# Side-chain substitutions in a nanobody against a Thermococcus DUF2299 protein

The starting design was a nanobody modelled against a largely helical face of a DUF2299 domain-containing protein from Thermococcus. All structures and outcomes described here were computed predictions, not measurements.

Target sequence: MAGTHETIEVIKGIIHILEQAKMPSGIHIENSRDVTVEGNILINCGIEVKNSEKVEVFANRVDDKTRGEVIELLYDLIALLKYQPRDRSKIKEVLSKIKQIAEPVYYALISVSTLKDIMGL

Starting nanobody: QVKLEESGGGLVQAGGSLRLSCAASERDIVDILMAWFRQAPGAEREFVAVIGYSGRITYYADSVKGRFTISRDNAKVTVYLQMNNLKREDTAVYFCAVHVVDNDSDYGNRFDYWGQGTQVTVSS

Folding the sequences together gives this model.
Amino acid sequence: MAGTHETIEVIKGIIHILEQAKMPSGIHIENSRDVTVEGNILINCGIEVKNSEKVEVFANRVDDKTRGEVIELLYDLIALLKYQPRDRSKIKEVLSKIKQIAEPVYYALISVSTLKDIMGL
Amino acid sequence: QVKLEESGGGLVQAGGSLRLSCAASERDIVDILMAWFRQAPGAEREFVAVIGYSGRITYYADSVKGRFTISRDNAKVTVYLQMNNLKREDTAVYFCAVHVVDNDSDYGNRFDYWGQGTQVTVSS
């Protein structure tokens, strides 16, 4: 019960981030070293690196069309988590679609224990 | 405040088809579930079908599976129920209902707003 509410709030937070992805720059790294930029949710923005060393960047972009589709899938996920009895196979189906089109979002979602448990991870 | 208006009910012969529509008013909320329920005379209201925000997630009562199809058009904020191969047992008042994302209720099986209902009568 508490885990479901917390999970829904994380999903709402991700939706909020995706809705706000009009920011001019996503991630800015400057005067740094030994930085890894990984698994971030970046919508219609990039990663800017200045005066930095040993910067690793992977798995960080989601395009604008994909953003809209992901938001719809996230609303579906909230509904599935609230609906009883919980349809675990439908939840897995939605998470798999998110992984297919927005892999960074998927990995953010499965870091949450409720969704991790549903996926058997 | 969401207002729901059903339409498309009426009298139809057994084996016939009918399409119900339910339009939601302007709103500042996200209707993550839209559903149809029905109530026959002297009976309790029963679930018919429900559809999720993207249209990908649908559930049907066993009594209507294969004959009824729920769909939605988010641009028109409207849910539809296509009813095929109608039977006398489908005679009821049909209600649309929505569950909004901002509701703090623990379960999406409880619907926040309901329409007035539209009568469907299936004659033999």

Numbering runs sequentially along each chain, without an antibody scheme. The nanobody's CDR1 laid Val30, Ile32 and Leu33 over target Tyr75 and Ala79. CDR2 gripped target Asp76, with binder Arg56 forming a salt bridge to target Glu69 and binder Tyr59 reaching target Tyr83 and Asp87. CDR3 gathered around target Lys82, Tyr83 and Gln84. Each mutant was compared with the baseline, the best design up to that point.

## Ser54 to Asp

Changing Ser54 to Asp in CDR2 caused a large predicted loss. Serine had hydrogen-bonded to target Asp76 through both backbone and side chain, and the mutant could not be placed reliably. Aspartate probably replaced a useful donor with a repelling negative charge.

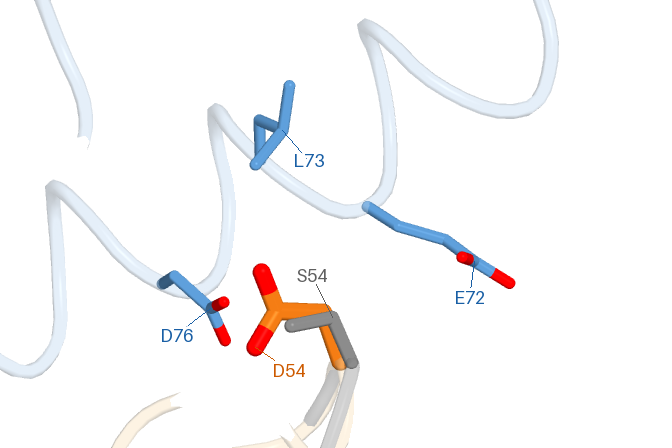
Ser54 to Asp on the earlier pose, with the old side chain gray, the new one orange, and target Glu72, Leu73 and Asp76 blue. Throughout, dashed lines are the polar contacts of just the one model drawn; only those that persist from model to model count as bonds in the text.

## Gly108 to Gln

Replacing Gly108 with Gln in CDR3 was predicted to diminish binding. Glycine had made a backbone-to-backbone hydrogen bond with target Lys82. Glutamine kept no consistent contact, and binder Tyr107 came off target Gln84. The loop may need glycine's small size or unusual backbone angles.

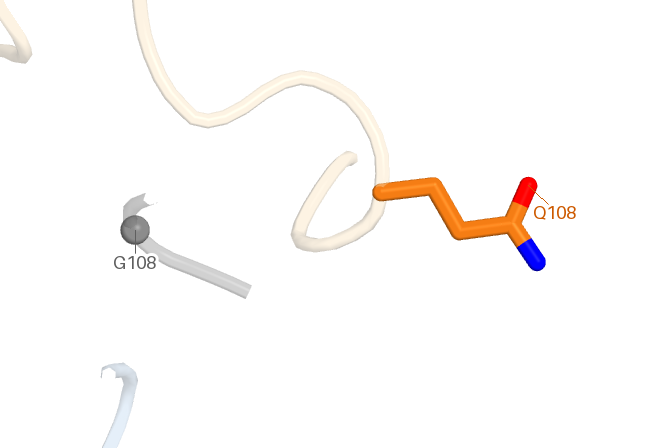
Gly108 to Gln, with the old binder laid onto the new pose.

## Val101 to Glu and Gly108 to Tyr

Together, Val101 to Glu and Gly108 to Tyr in CDR3 sharply diminished predicted binding. Valine had rested against target Tyr75 and Ile78, but no dependable arrangement emerged for the mutant. Either charge on that nonpolar patch or bulk at the glycine could have been responsible.

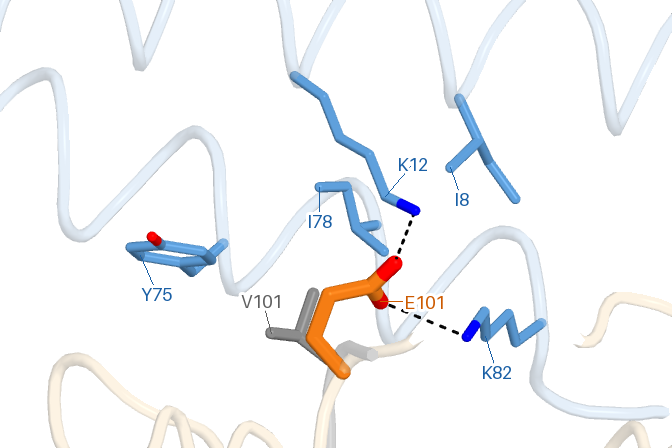
Val101 to Glu with target Ile8, Lys12, Tyr75, Ile78 and Lys82.

## Tyr59 to Leu and Asn109 to Phe

Tyr59 to Leu in CDR2, with Asn109 to Phe in CDR3, brought a large predicted loss. Both original residues had touched target Tyr83, while tyrosine hydrogen-bonded to target Asp87 and asparagine to the backbone of target Gln84. Neither new side chain could supply those bonds, perhaps explaining the mutant's uncertain placement.

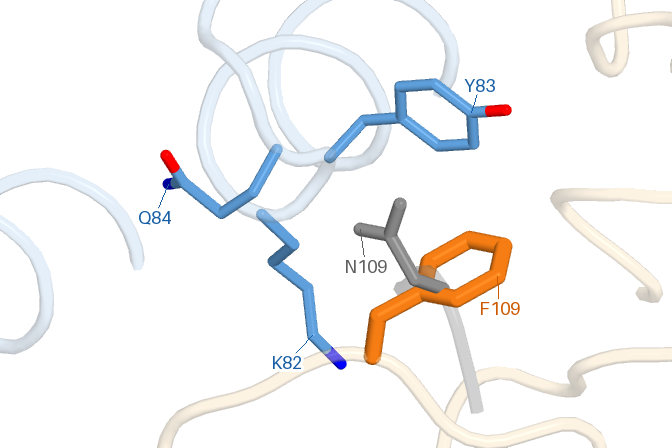
Asn109 to Phe on the earlier pose, with target Lys82, Tyr83 and Gln84.

## Tyr53 to Asn

The CDR2 substitution Tyr53 to Asn gave a predicted loss. Asparagine still touched target Tyr75 but left Glu72, and binder positions 53 and 54 both lost backbone hydrogen bonds to target Asp76. New salt bridges from binder Arg56 to target Glu72 and Asp76 apparently did not compensate. Tyrosine may have helped seat the loop.

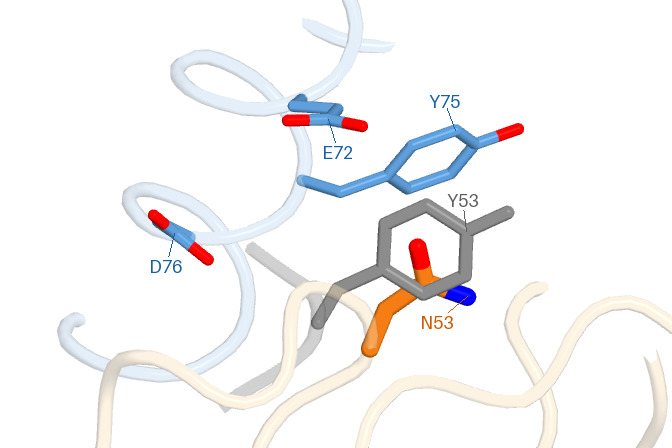
Tyr53 to Asn with target Glu72, Tyr75 and Asp76.

## Asp31 to Ala

Changing Asp31 to Ala in CDR1 was predicted to boost binding. Neither residue made a lasting contact with the target, so the contacts did not explain the gain. This mutant became the baseline.

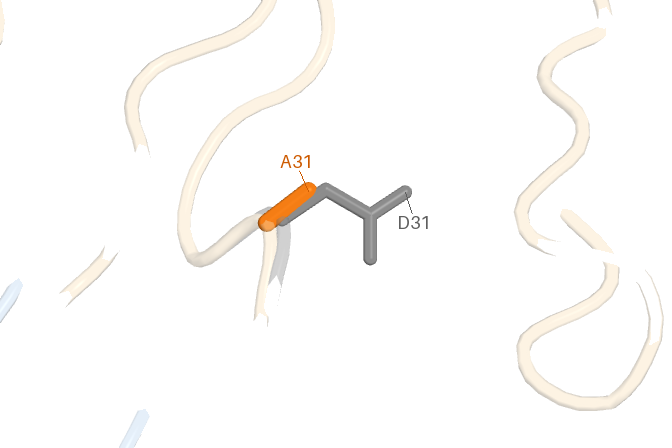
Asp31 to Ala, with no target residue near enough to draw.

## Asp106 to Glu and Tyr107 to Asn

Asp106 to Glu and Tyr107 to Asn, neighbours in CDR3, produced a predicted gain. Aspartate had only grazed target His5 and Lys82, whereas glutamate lay against target Thr4 and His5 and hydrogen-bonded to the latter's backbone. Binder position 107 merely brushed target Lys82 and Gln84 in both designs. Glutamate's extra reach was a plausible cause, although neither substitution was tested alone. Both were carried forward.

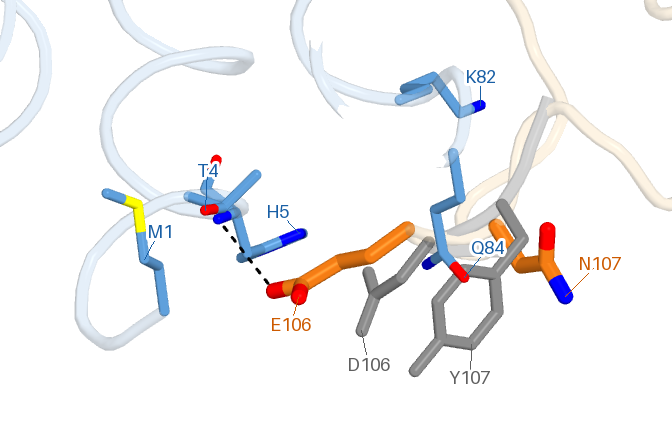
Asp106 to Glu and Tyr107 to Asn with target Met1, Thr4, His5, Lys82 and Gln84.

## Asp28 to Ser

With Asp28 to Ser in CDR1, predicted binding stayed about level. Neither side chain engaged the target consistently, and the substitution was not kept.

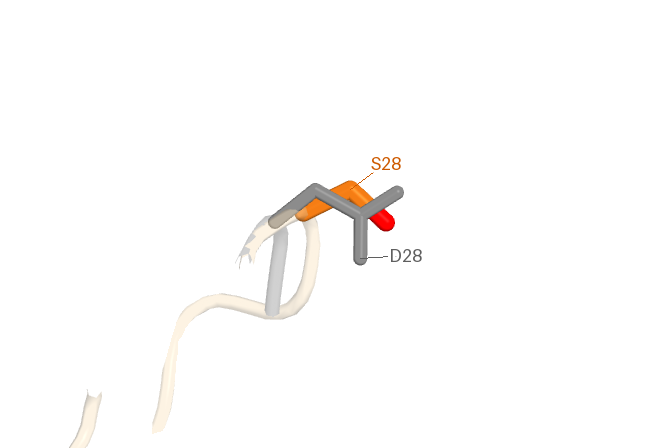
Asp28 to Ser, with no target residue near enough to draw.

## Tyr59 to Asp and His99 to Phe

Combining Tyr59 to Asp in CDR2 with His99 to Phe in CDR3 was predicted to diminish binding greatly. Aspartate gave up tyrosine's contacts with target Tyr83 and Asp87, scarcely reaching target Lys90. Phenylalanine still leaned on target Lys82 but lacked histidine's hydrogen bond, and binder Ser105 lost its backbone bond to that lysine. Damage at either site could have contributed.

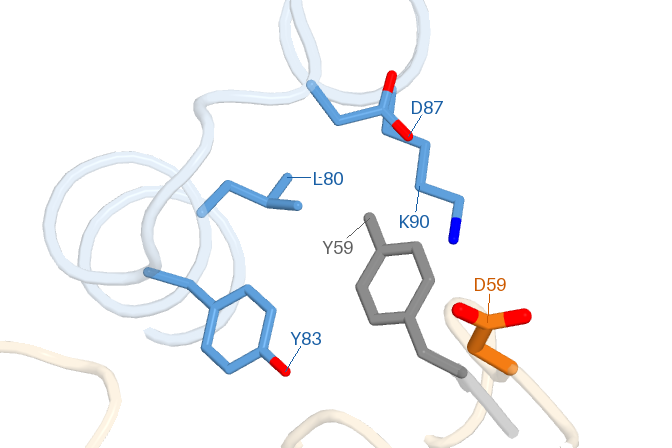
Tyr59 to Asp with target Leu80, Tyr83, Asp87 and Lys90.

## Val50 to Trp and Asn109 to Ala

The mutant carrying Val50 to Trp in CDR2 and Asn109 to Ala in CDR3 showed a large predicted loss. Tryptophan met target Gln84 instead of Tyr83, while alanine hardly reached that tyrosine and lost the hydrogen bond to target Gln84. Binder Tyr59 also left target Tyr83, although binder Arg110 moved against it. Enlarging one side chain while shrinking another probably spoiled the fit around this ring.

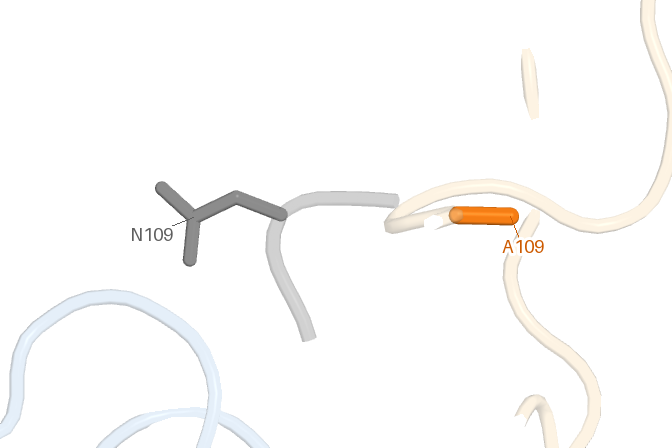
Asn109 to Ala, with the old binder laid onto the new pose.

## Gly52 to Tyr and Ser105 to Gly

Gly52 to Tyr in CDR2 and Ser105 to Gly in CDR3 left predicted binding essentially unchanged. Where glycine had skimmed target Asp76, tyrosine covered target Asp76, Ala79, Leu80 and Tyr83. Binder position 105 retained its backbone bond to target Lys82. However, binder Arg56 left target Leu73 and binder Tyr59 left target Tyr83, possibly offsetting the added packing. Neither substitution was kept.

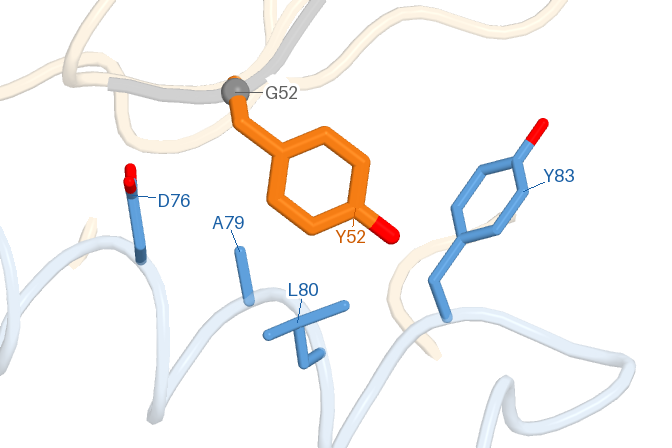
Gly52 to Tyr with target Asp76, Ala79, Leu80 and Tyr83.

## Ile32 to Phe and Gly52 to Lys

Pairing Ile32 to Phe in CDR1 with Gly52 to Lys in CDR2 led to a steep predicted loss. Isoleucine had fitted against target Tyr75, Ile78 and Ala79, whereas the mutant had no well-defined placement. Phenylalanine may have crowded that patch, or lysine may have buried a charge near target Ala79 and Leu80.

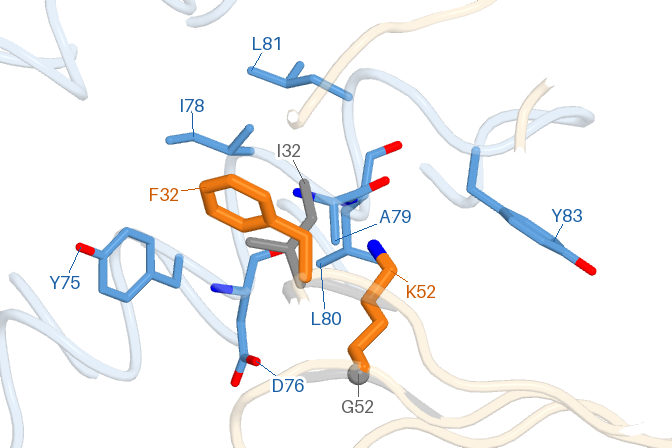
Ile32 to Phe and Gly52 to Lys on the earlier pose, with target Tyr75, Asp76, Ile78, Ala79, Leu80, Leu81 and Tyr83.

## Tyr53 to Phe and His99 to Asn

Tyr53 to Phe in CDR2 and His99 to Asn in CDR3 were together predicted to diminish binding. Phenylalanine stayed on target Tyr75 but lost target Glu72 and the backbone bond to target Asp76, as asparagine had earlier. Binder Asn99 hydrogen-bonded to target Lys82 without histidine's packing. The tyrosine hydroxyl may therefore have mattered, though the two effects could not be separated.

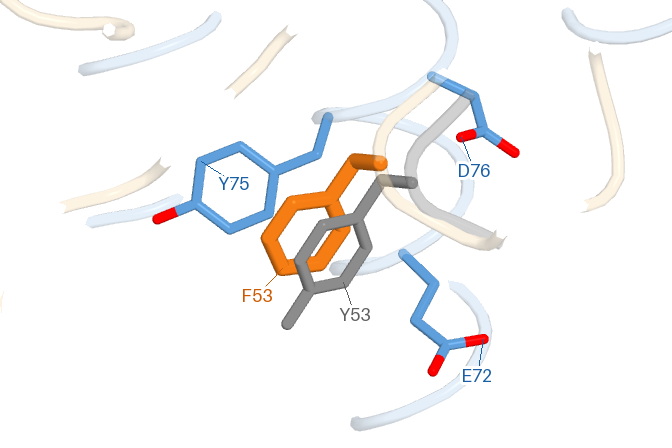
Tyr53 to Phe with target Glu72, Tyr75 and Asp76.

## Gly52 to Leu and Phe111 to Tyr

Gly52 to Leu in CDR2, with Phe111 to Tyr in CDR3, yielded a predicted gain. Leucine settled against target Asp76, Ala79 and Leu80, and binder Val101 regained target Ile78. Unlike tyrosine at position 52, leucine left binder Tyr59 on target Tyr83, suggesting that it filled the space without crowding. Binder position 111 had no persistent target contact before or after, but an indirect contribution remained possible. Both substitutions joined the baseline.

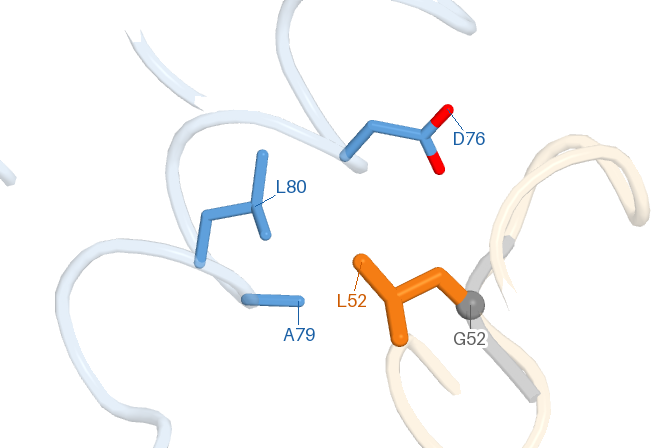
Gly52 to Leu with target Asp76, Ala79 and Leu80.

## Tyr59 to Phe and Gly108 to Arg

Introducing Tyr59 to Phe in CDR2 and Gly108 to Arg in CDR3 strongly diminished predicted binding. Lacking the hydroxyl, phenylalanine lost the hydrogen bond to target Asp87 and made only glancing contacts. Arginine lost glycine's backbone bond to target Lys82. Because replacing that glycine alone had already hurt, the loss could not be assigned to the hydroxyl.

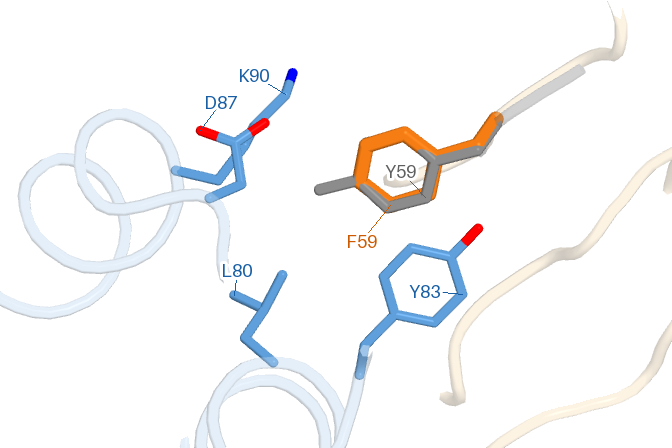
Tyr59 to Phe with target Leu80, Tyr83, Asp87 and Lys90.

## The resulting design and the target's preferences

The best design combined Asp31 to Ala, Gly52 to Leu, Asp106 to Glu, Tyr107 to Asn and Phe111 to Tyr. It showed a large predicted gain over the start, with a confidently modelled interface.

Final nanobody: QVKLEESGGGLVQAGGSLRLSCAASERDIVAILMAWFRQAPGAEREFVAVILYSGRITYYADSVKGRFTISRDNAKVTVYLQMNNLKREDTAVYFCAVHVVDNDSENGNRYDYWGQGTQVTVSS

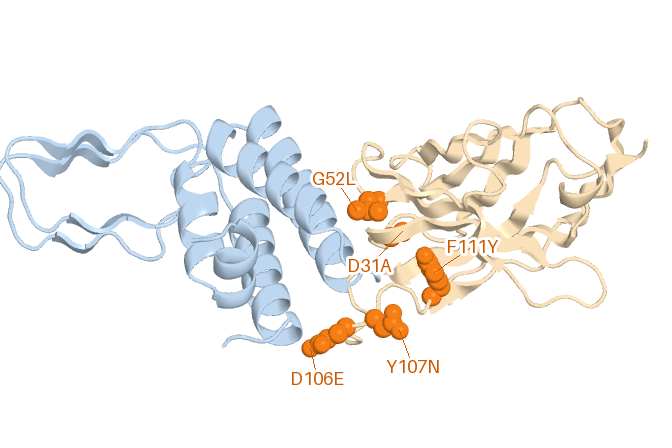
The final complex, with the target pale blue, the binder pale orange and the side chains that differ from the start as orange spheres.

The predictions favored moderately sized nonpolar side chains over target Tyr75, Ile78, Ala79 and Leu80, supplied by binder Ile32, Leu52 and Val101, with Val50 against target Tyr83. Around that core they favored specific polar contacts: binder Tyr53 and Ser54 at target Asp76, binder Tyr59 at target Asp87, binder His99 and Gly108 at target Lys82, and binder Asn109 at target Gln84. At the binder's edge, they preferred Ala31 and the pairing of Glu106 with Asn107.

The clearest binder changes to avoid were an acid at position 54, a short polar replacement for Tyr53, and a long side chain at 108. Paired substitutions also argued, less directly, against charge at 52 or 101, large rings at 32 or 50, and removing the hydrogen-bonding groups at 59, 99 or 109.